# Fitting an antibody to a DUF1844 protein

A methionine on a helix marks this site on a bacterial DUF1844 domain-containing protein, among hydrophobic, small polar and acidic residues. The binder is an antibody Fv.

Target: MTDPKSAGANPGGTELPGIDFSTLVLSLATSAMVHMGLVPDPEGGAAEKNLALAHQTIDTLEMLHAKTRGNLSDDETKLLQSVLYELRMSYVKARESKPA

Starting design: VH: EVQLVESGAEVKKPGASVKVSCKASGYTFTDYYMHWVRQAPGQRLEWMGWIMVAIDIKKYSQKFQDRVTITRDTSASTAYMELSSLRSEDTAIYYCARDLEPTGSLLAFGLFFYIAYWGQGTLVTVSS VL: QSALTQPASVSGSPGQSITISCTGTSSDIGSGHHLSWFQQHPGKAPKLMLYDVSKRASGVSSRFSGSKSGNTASLTISGLQAEDEADYYCSSFDGSLRMVFGGGTKLTVL

Computed backbone of the complex, before any changes:
């Protein structure tokens, strides 16, 4: 598993960023927003709403909030709490706009 | 074409607040993040914060977090930055600026912010 | 809150190549994916020149190129022209999703 091309260098701007909790939170939030039709899907097609997946993603963030209690920085806590608040409000609005 | 048009210059006294507006046009306002950046005369650029326009999520610079409030009005396609408890060192040009890529393009592992489109800047002068 | 370090000034003659450095830490420069370069002429808003280390923004001349080695990014301008005289800023995001700018470099074309 030692590819000489990969062993000696990581090309500068082509290297993936290190993962942190705030990036995970924003990535999940963005996914929920795509599922609620609030922002475009990067794959380009007509945005398809999937409120069940949006709800599941919000539940995932709720679970992370509980599982990380006492282990987050102040910045991470503020971000997660605001993301959860805004996604819950958006989810309620999305359910209320369902067609008859 | 993407345009960000900011409100006019302001003169304020120390201790007051200022609220700068940034009217967006030429794109779907809620699809992108918006940033606020300031520059005091002869000084470096200072990032103040960003807002995820679609659902009102924001992040502030540690330097400004106790005094800055970034908001938006999606029905008016307008972002706002309010800075309170003004001091003379807050004299600066305040810019709004939009990211290059839509919010959805920033999904997991590809989450990158690139400030691309700038407003013309709003001069705020704080003097006694 | 760390700042990215740039030289205060750089100068060159028309036709020459110059390089502007931007040094940070692994927590801000790191992988370079958030790394951008801006050009600012007096009285004007900044203009995005490069992003993701080396990708040129739309309409930016191929005379502008970027690279990164470790925690130091470089902007290279070849075939220097009078209109390249401006201030140049690097920027990146840190691990708490906050943006940081370099102190800026004044480029003088002699």
């Amino acid at each position: 598993m030692t590819d000489p091309k990969s062993a000696g260098a990581n090309p500068g701007g082509t290297e993936l960023p290190g993962i942190d909790f705030s990036t995970l939170v924003l990535s999940l939030a963005t996914s929920a927003m795509v599922h609620m039709g609030l922002v475009p899907d990067p794959e380009g097609g007509a945005a398809e709403k999937n409120l069940a997946l949006a709800h599941q993603t919000i539940d995932t963030l709720e679970m992370l909030h509980a599982k990380t209690r006492g282990n987050l920085s102040d910045d991470e806590t503020k971000l997660l709490q605001s993301v959860l608040y805004e996604l819950r409000m958006s989810y309620v609005k999305a359910r209320e706009s369902k067609p008859a | 074409e993407v345009q960000l048009v900011e409100s006019g210059a302001e003169v304020k006294k120390p201790g007051a607040s200022v609220k700068v507006s940034c009217k967006a046009s030429g794109y779907t306002f809620t699809d992108y993040y918006m940033h606020w950046v300031r520059q005091a005369p002869g000084q470096r650029l200072e990032w103040m914060g960003w807002i995820m326009v679609a659902i009102d999520i924001k992040k502030y610079s540690q330097k400004f977090q106790d005094r800055v409030t970034i908001t938006r009005d999606t029905s008016a396609s307008t972002a706002y930055m309010e800075l309170s408890s003004l001091r003379s060192e807050d004299t600066a040009i305040y810019y709004c600026a939009r990211d290059l890529e839509p919010t959805g393009s920033l999904l997991a592992f590809g989450l990158f912010f690139y400030i691309a489109y700038w407003g013309q800047g709003t001069l705020v002068t704080v003097s006694s | 809150q760390s700042a990215l370090t740039q030289p205060a000034s750089v100068s060159g003659s028309p036709g020459q190549s110059i390089t502007i450095s931007c040094t940070g830490t692994s927590s801000d420069i790191g992988s370079g994916h958030h790394l951008s370069w801006f050009q600012q002429h007096p009285g004007k808003a900044p203009k995005l020149m490069l992003y993701d280390v080396s990708k040129r923004a739309s309409g930016v001349s191929s005379r502008f190129s970027g690279s990164k080695s470790g925690n130091t990014a470089s902007l290279t301008i070849s075939g220097l022209q009078a209109e390249d005289e401006a201030d140049y800023y690097c920027s990146s995001f840190d691990g708490s999703l906050r943006m940081v700018f370099g102190g800026g470099t004044k480029l003088t074309v002699l």

All structures and outcomes here are computed predictions, untested by experiment. Numbering is sequential along each chain. Binder residues are labelled heavy or light; unlabelled residues are the target's. Each design is built on and compared with the working design, the best so far.

## Design 1

Problem: Heavy T103 packs against V39, heavy A108 has a backbone hydrogen bond to S27, and heavy A54 and light G95 graze the target. What follows from heavy A54F, T103S and A108N with light G95N?

Solution: Predicted affinity falls sharply. Heavy F54 reaches L38 and V39, heavy N108 hydrogen-bonds to E43, and light N95 meets D20. Lost packing, including heavy I55 against L87, may outweigh these additions.

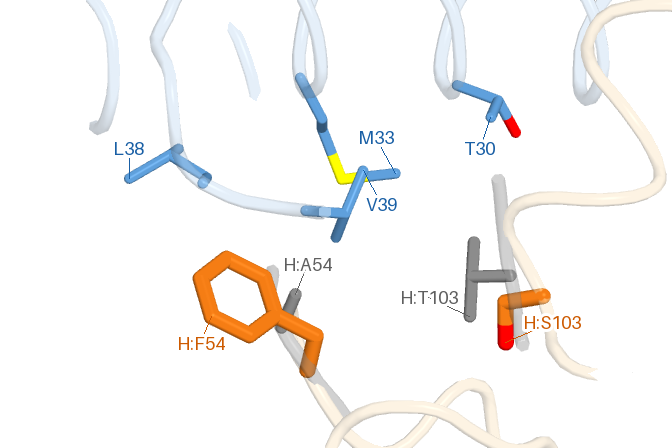
Heavy A54F and T103S near T30, M33, L38 and V39, with old side chains gray, new ones orange and target residues blue. Dashes in these pictures mark polar contacts in a single prediction; only those that persist from model to model count as bonds in the text.

## Design 2

Problem: Heavy M52 rests on M33, heavy F109 on I19, and light S31 skims E15 through P17. How do heavy M52L and F109P with light S31R fare?

Solution: This ranks better and becomes the working design. Heavy L52 keeps M33, while heavy P109 gives up I19. Light R31 forms a salt bridge with D20, a plausible contributor.

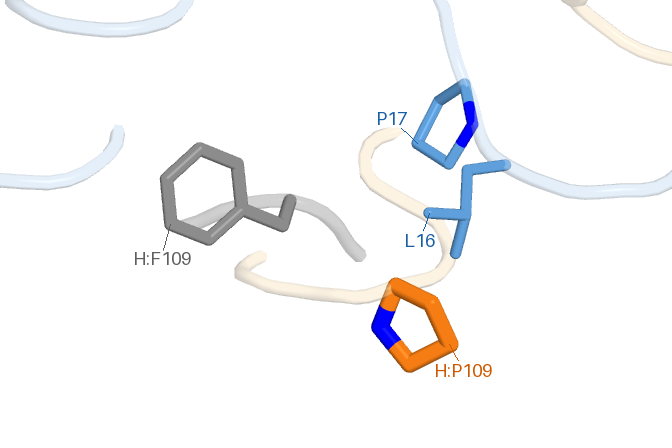
Heavy F109P near L16 and P17, with the old binder overlaid on the new pose.

## Design 3

Problem: Heavy L111 contacts T23, heavy P102 lacks a steady partner, and heavy G104 and light G32 brush the target. What about heavy P102V, G104W and L111H with light G32Y?

Solution: The ranking holds about level. In a shifted pose, heavy V102 and W104 meet P42, and light Y32 hydrogen-bonds to D20. Losing the T23 contact and D20 salt bridge may offset this.

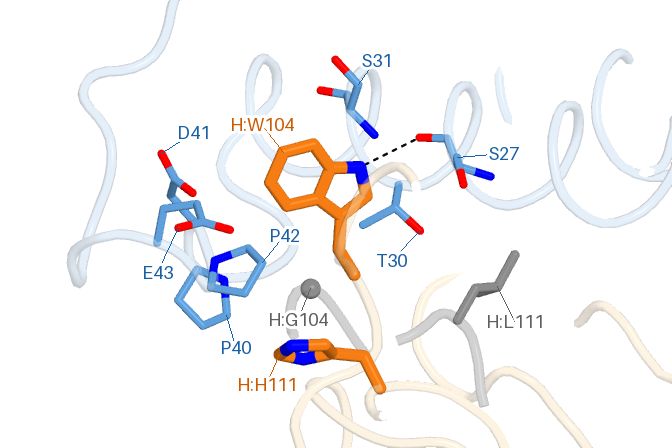
Heavy G104W and L111H, with S27, T30 and P42.

## Design 4

Problem: Heavy L107 lies against S27, T30 and P42, and light L97 against S22 and L26; light G32 and S96 hardly touch. How does heavy L107Y with light G32Q, S96K and L97F rank?

Solution: It ranks far worse. The pose moves, heavy Y107 only grazes S27, light F97 loses S22, and the D20 salt bridge breaks. No single mutation can be blamed.

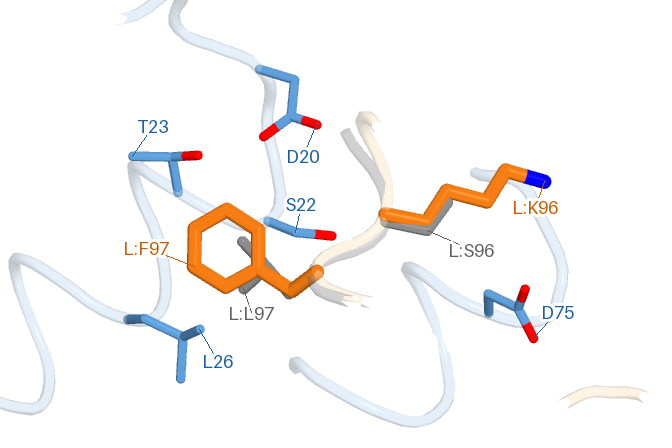
Light L97F and S96K near D20, S22, L26 and D75.

## Design 5

Problem: Heavy I57 contacts S82, V83 and E86, and heavy L107 still meets S27, T30 and P42. What do heavy I57V and L107Y do?

Solution: They are predicted to improve binding and are carried forward. Heavy V57 keeps V83 and E86, while heavy Y107 merely brushes L16. The contacts do not explain the gain.

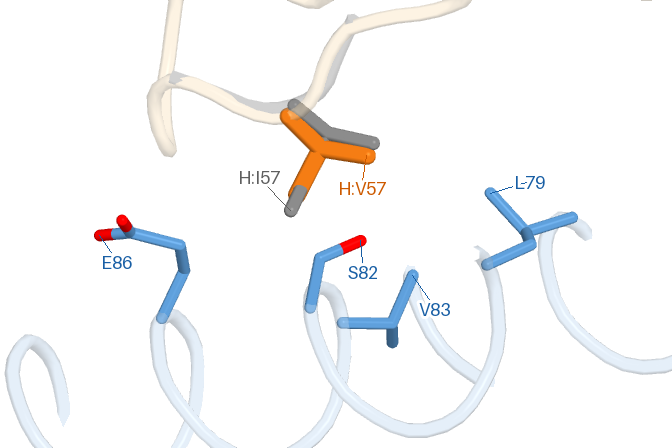
Heavy I57V beside L79, S82, V83 and E86.

## Design 6

Problem: Heavy D31, L52 and L106 touch P40, M33 and S27 respectively; light D52 has no steady contact. What comes of heavy D31P, L52F and L106I with light D52W?

Solution: The predicted loss is large. Light W52 covers E15 through P17 and heavy F52 retains M33, but the pose shifts and heavy F112 leaves P17. The added aromatic bulk may fit poorly.

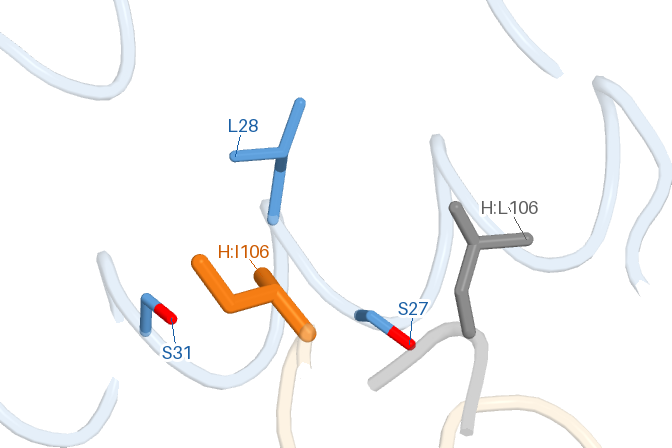
Heavy L106I near S27, L28 and S31, with the old binder overlaid on the new pose.

## Design 7

Problem: Heavy L106 holds S27 through packing and a backbone hydrogen bond, and heavy A108 skims P42. How do heavy L106G and A108S compare?

Solution: Predicted affinity is about unchanged. Neither new residue keeps a steady contact, suggesting that this hold on S27 is dispensable.

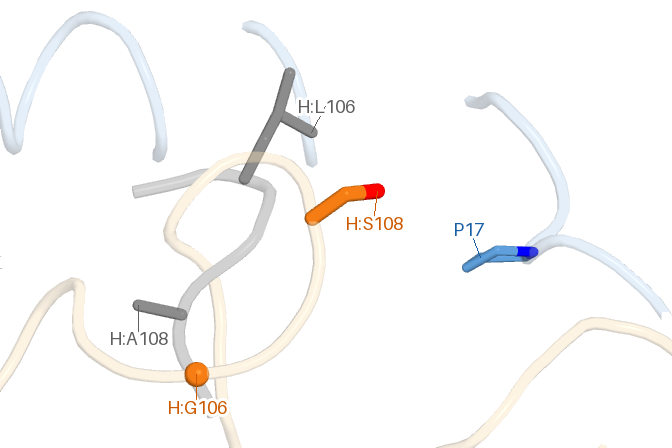
Heavy L106G and A108S with P17, the old binder overlaid on the new pose.

## Design 8

Problem: Heavy I55 sits among M33, E86 and L87, while heavy S105 and Y107 make glancing contacts. What happens with heavy I55L, S105E and Y107R?

Solution: The design scores about the same. Heavy L55 keeps the same partners, so leucine seems tolerated. Heavy E105 meets P42 and heavy R107 forms a salt bridge with D41, without net benefit.

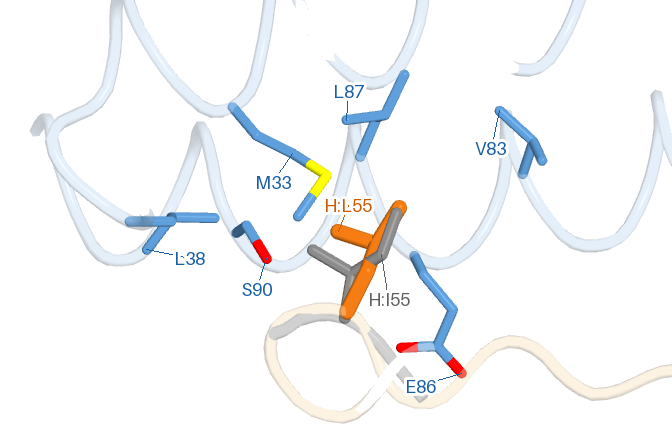
Heavy I55L among M33, E86 and L87.

## Design 9

Problem: Heavy L106 touches S27, and light L97 rests against S22 and L26. Where does heavy L106G with light L97D land?

Solution: It scores below the working design. Heavy G106 loses contact, but was tolerated in design 7. The likelier cause is light D97, which replaces hydrophobic packing with a negative charge near acidic D20.

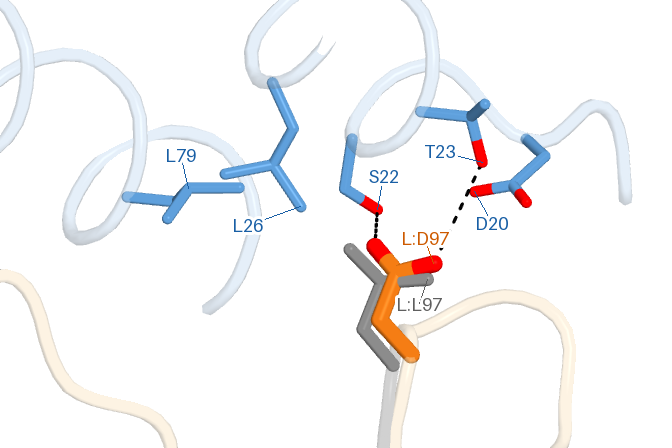
Light L97D near D20, S22 and L26.

## Design 10

Problem: Heavy I55 contacts M33, E86 and L87, and heavy A108 grazes P42. What is the effect of heavy I55Y and A108L?

Solution: The pair ranks far worse. The complex cannot be modelled reliably, so its contacts are unknown. Tyrosine may be too large here, though heavy A108L could contribute.

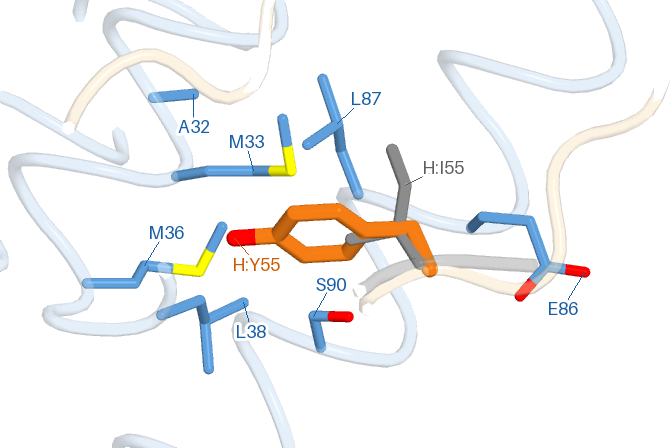
Heavy I55Y near M33, E86 and L87, with the variant overlaid on the earlier pose.

## Design 11

Problem: Heavy E101 lacks steady contact, heavy Y107 brushes L16, heavy L111 meets L26, and light S96 hydrogen-bonds to D75. How do heavy E101I, Y107Q and L111R with light S96N fare?

Solution: Predicted affinity rises, making this the working design. Heavy Q107 lies against T30, S31 and V34, with a hydrogen bond to D41 and a backbone one to S27. Heavy K59 pairs with D75, which light N96 also touches, and heavy F113 takes up L26. These contacts probably help. Heavy I101 and R111 have no steady partners, but the more positive net charge may suit this acidic site.

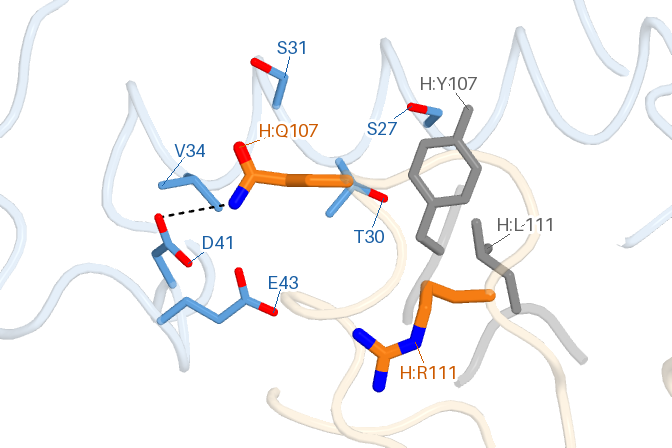
Heavy Y107Q and L111R with S27, T30, S31, V34 and D41, the old binder overlaid on the new pose.

## Design 12

Problem: Heavy I55 adjoins M33, E86 and L87, heavy K59 forms a salt bridge with D75, and heavy R111 lacks a partner. What do heavy I55Q, K59R and R111K bring?

Solution: They bring a large predicted loss. Heavy Q55 trades L87 for a hydrogen bond to S90, heavy R59 bonds to the D75 backbone instead, and the pose shifts. A polar side chain may suit the M33 and L87 patch poorly.

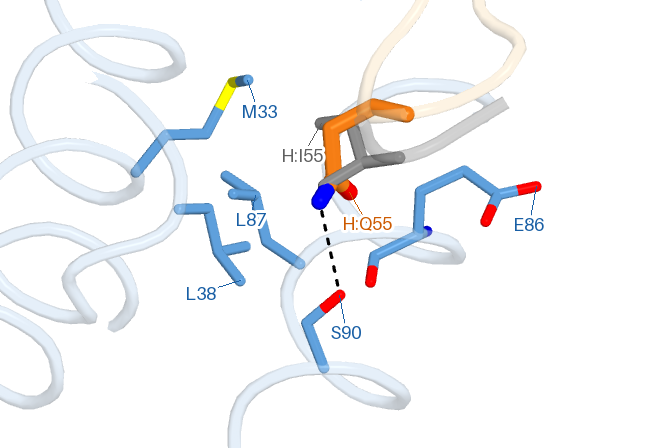
Heavy I55Q among M33, E86, L87 and S90.

## Design 13

Problem: Heavy P109 rests on S27, light G95 skims D20 and S22, and light S26 has no steady contact. What about heavy P109E with light S26R and G95A?

Solution: The ranking scarcely moves. Heavy E109 leaves S27, while light A95 meets D20 and heavy L106 reaches L26 and S27, perhaps compensating.

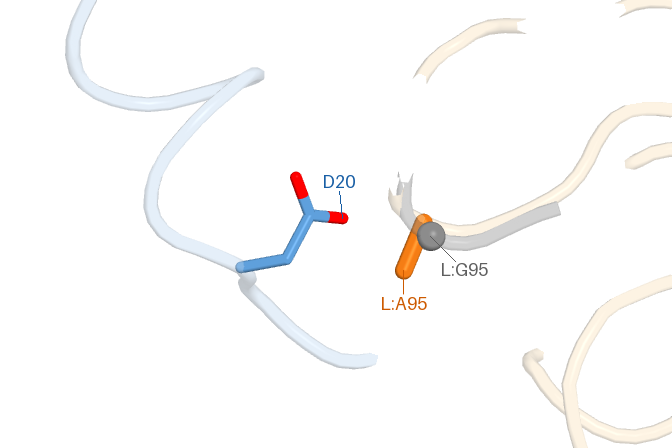
Light G95A beside D20.

## Design 14

Problem: Heavy L52 contacts M33, heavy T103 contacts V39, and heavy R111 remains unpartnered. How do heavy L52K, T103S and R111K compare?

Solution: They are predicted to impair binding greatly. Heavy K52 keeps M33 and hydrogen-bonds to T30, which heavy S103 also meets. Heavy Q107 loses S27 and T30, and heavy K59 its salt bridge, so the new contacts may displace better ones.

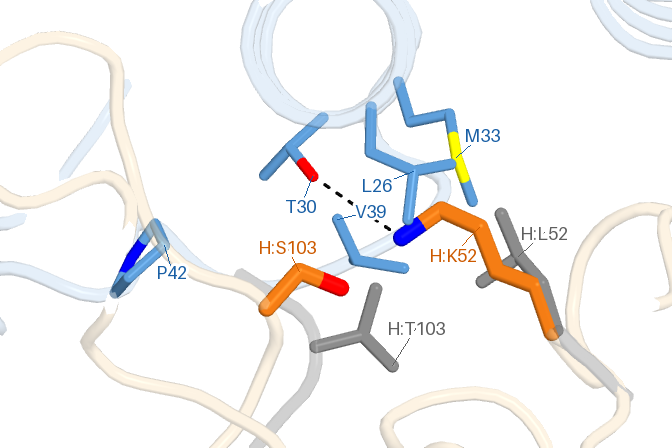
Heavy T103S and L52K near T30, M33 and V39.

## Design 15

Problem: Heavy L52 rests on M33, and light G32 now has no steady contact. What follows from heavy L52K with light G32S?

Solution: This scores far below the working design. Heavy K52 again bonds to T30, the pose shifts, and heavy K59 loses its salt bridge. With light S32 unengaged, the lysine shared with design 14 is the likely cause, placing charge against hydrophobic M33.

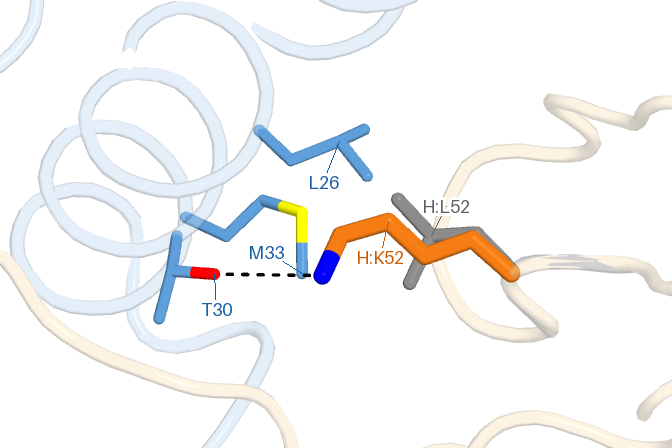
Heavy L52K beside L26, T30 and M33.

## Design 16

Problem: Heavy W50 and F113 both press against L26, and heavy S105 grazes P42. What do heavy W50L, S105V and F113L do?

Solution: Predicted affinity falls. Heavy V105 settles on P42, but neither leucine holds L26, and heavy Q107 loses its D41 bond. The aromatic rings probably provide reach that leucine lacks.

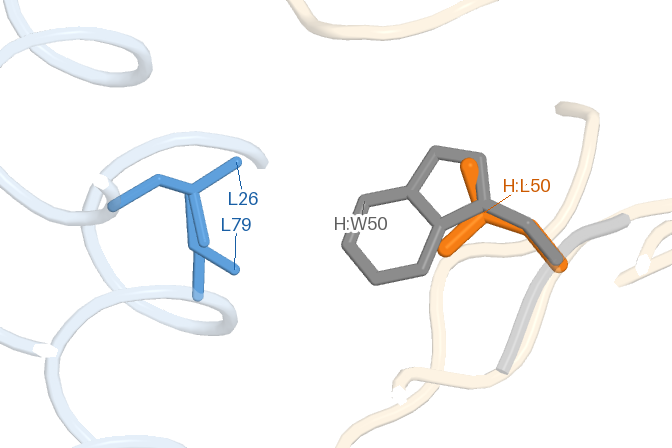
Heavy W50L near L26 and L79.

## What this target wants

Design 11 is the best overall and ranks far better than the start. It carries heavy M52L, I57V, E101I, L107Q, F109P and L111R, with light S31R and S96N.

Final design: VH: EVQLVESGAEVKKPGASVKVSCKASGYTFTDYYMHWVRQAPGQRLEWMGWILVAIDVKKYSQKFQDRVTITRDTSASTAYMELSSLRSEDTAIYYCARDLIPTGSLQAPGRFFYIAYWGQGTLVTVSS VL: QSALTQPASVSGSPGQSITISCTGTSSDIGRGHHLSWFQQHPGKAPKLMLYDVSKRASGVSSRFSGSKSGNTASLTISGLQAEDEADYYCSSFDGNLRMVFGGGTKLTVL

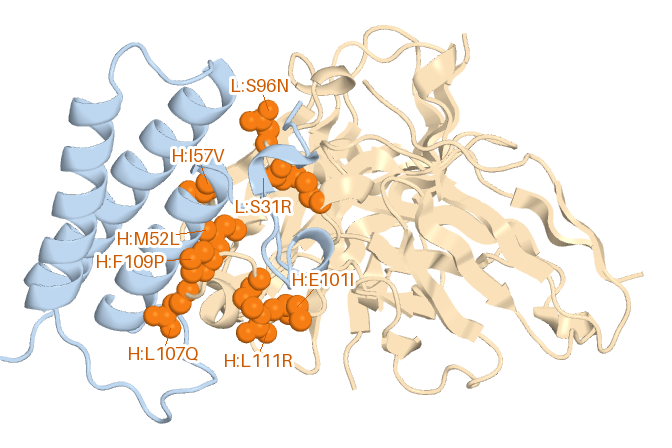
The final complex, with the target pale blue, the binder pale orange and side chains that differ from the start as orange spheres.

The predictions favor aliphatic side chains at heavy 52, 55 and 57, against the helical surface of M33, V83, E86 and L87. Around L26, they favor aromatic heavy W50 and F113 alongside hydrophobic light L97.

The favored design also sets heavy T103 against V39 and uses polar heavy Q107 to link S27 and D41. Positive heavy K59 and light R98 complement D75.

The predictions argue against lysine at heavy 52, an acid at light 97 and smaller side chains at heavy 50 and 113. More tentatively, they disfavor bulky aromatic or polar residues at heavy 55. Because the mutations come in groups, each single-position preference remains an inference.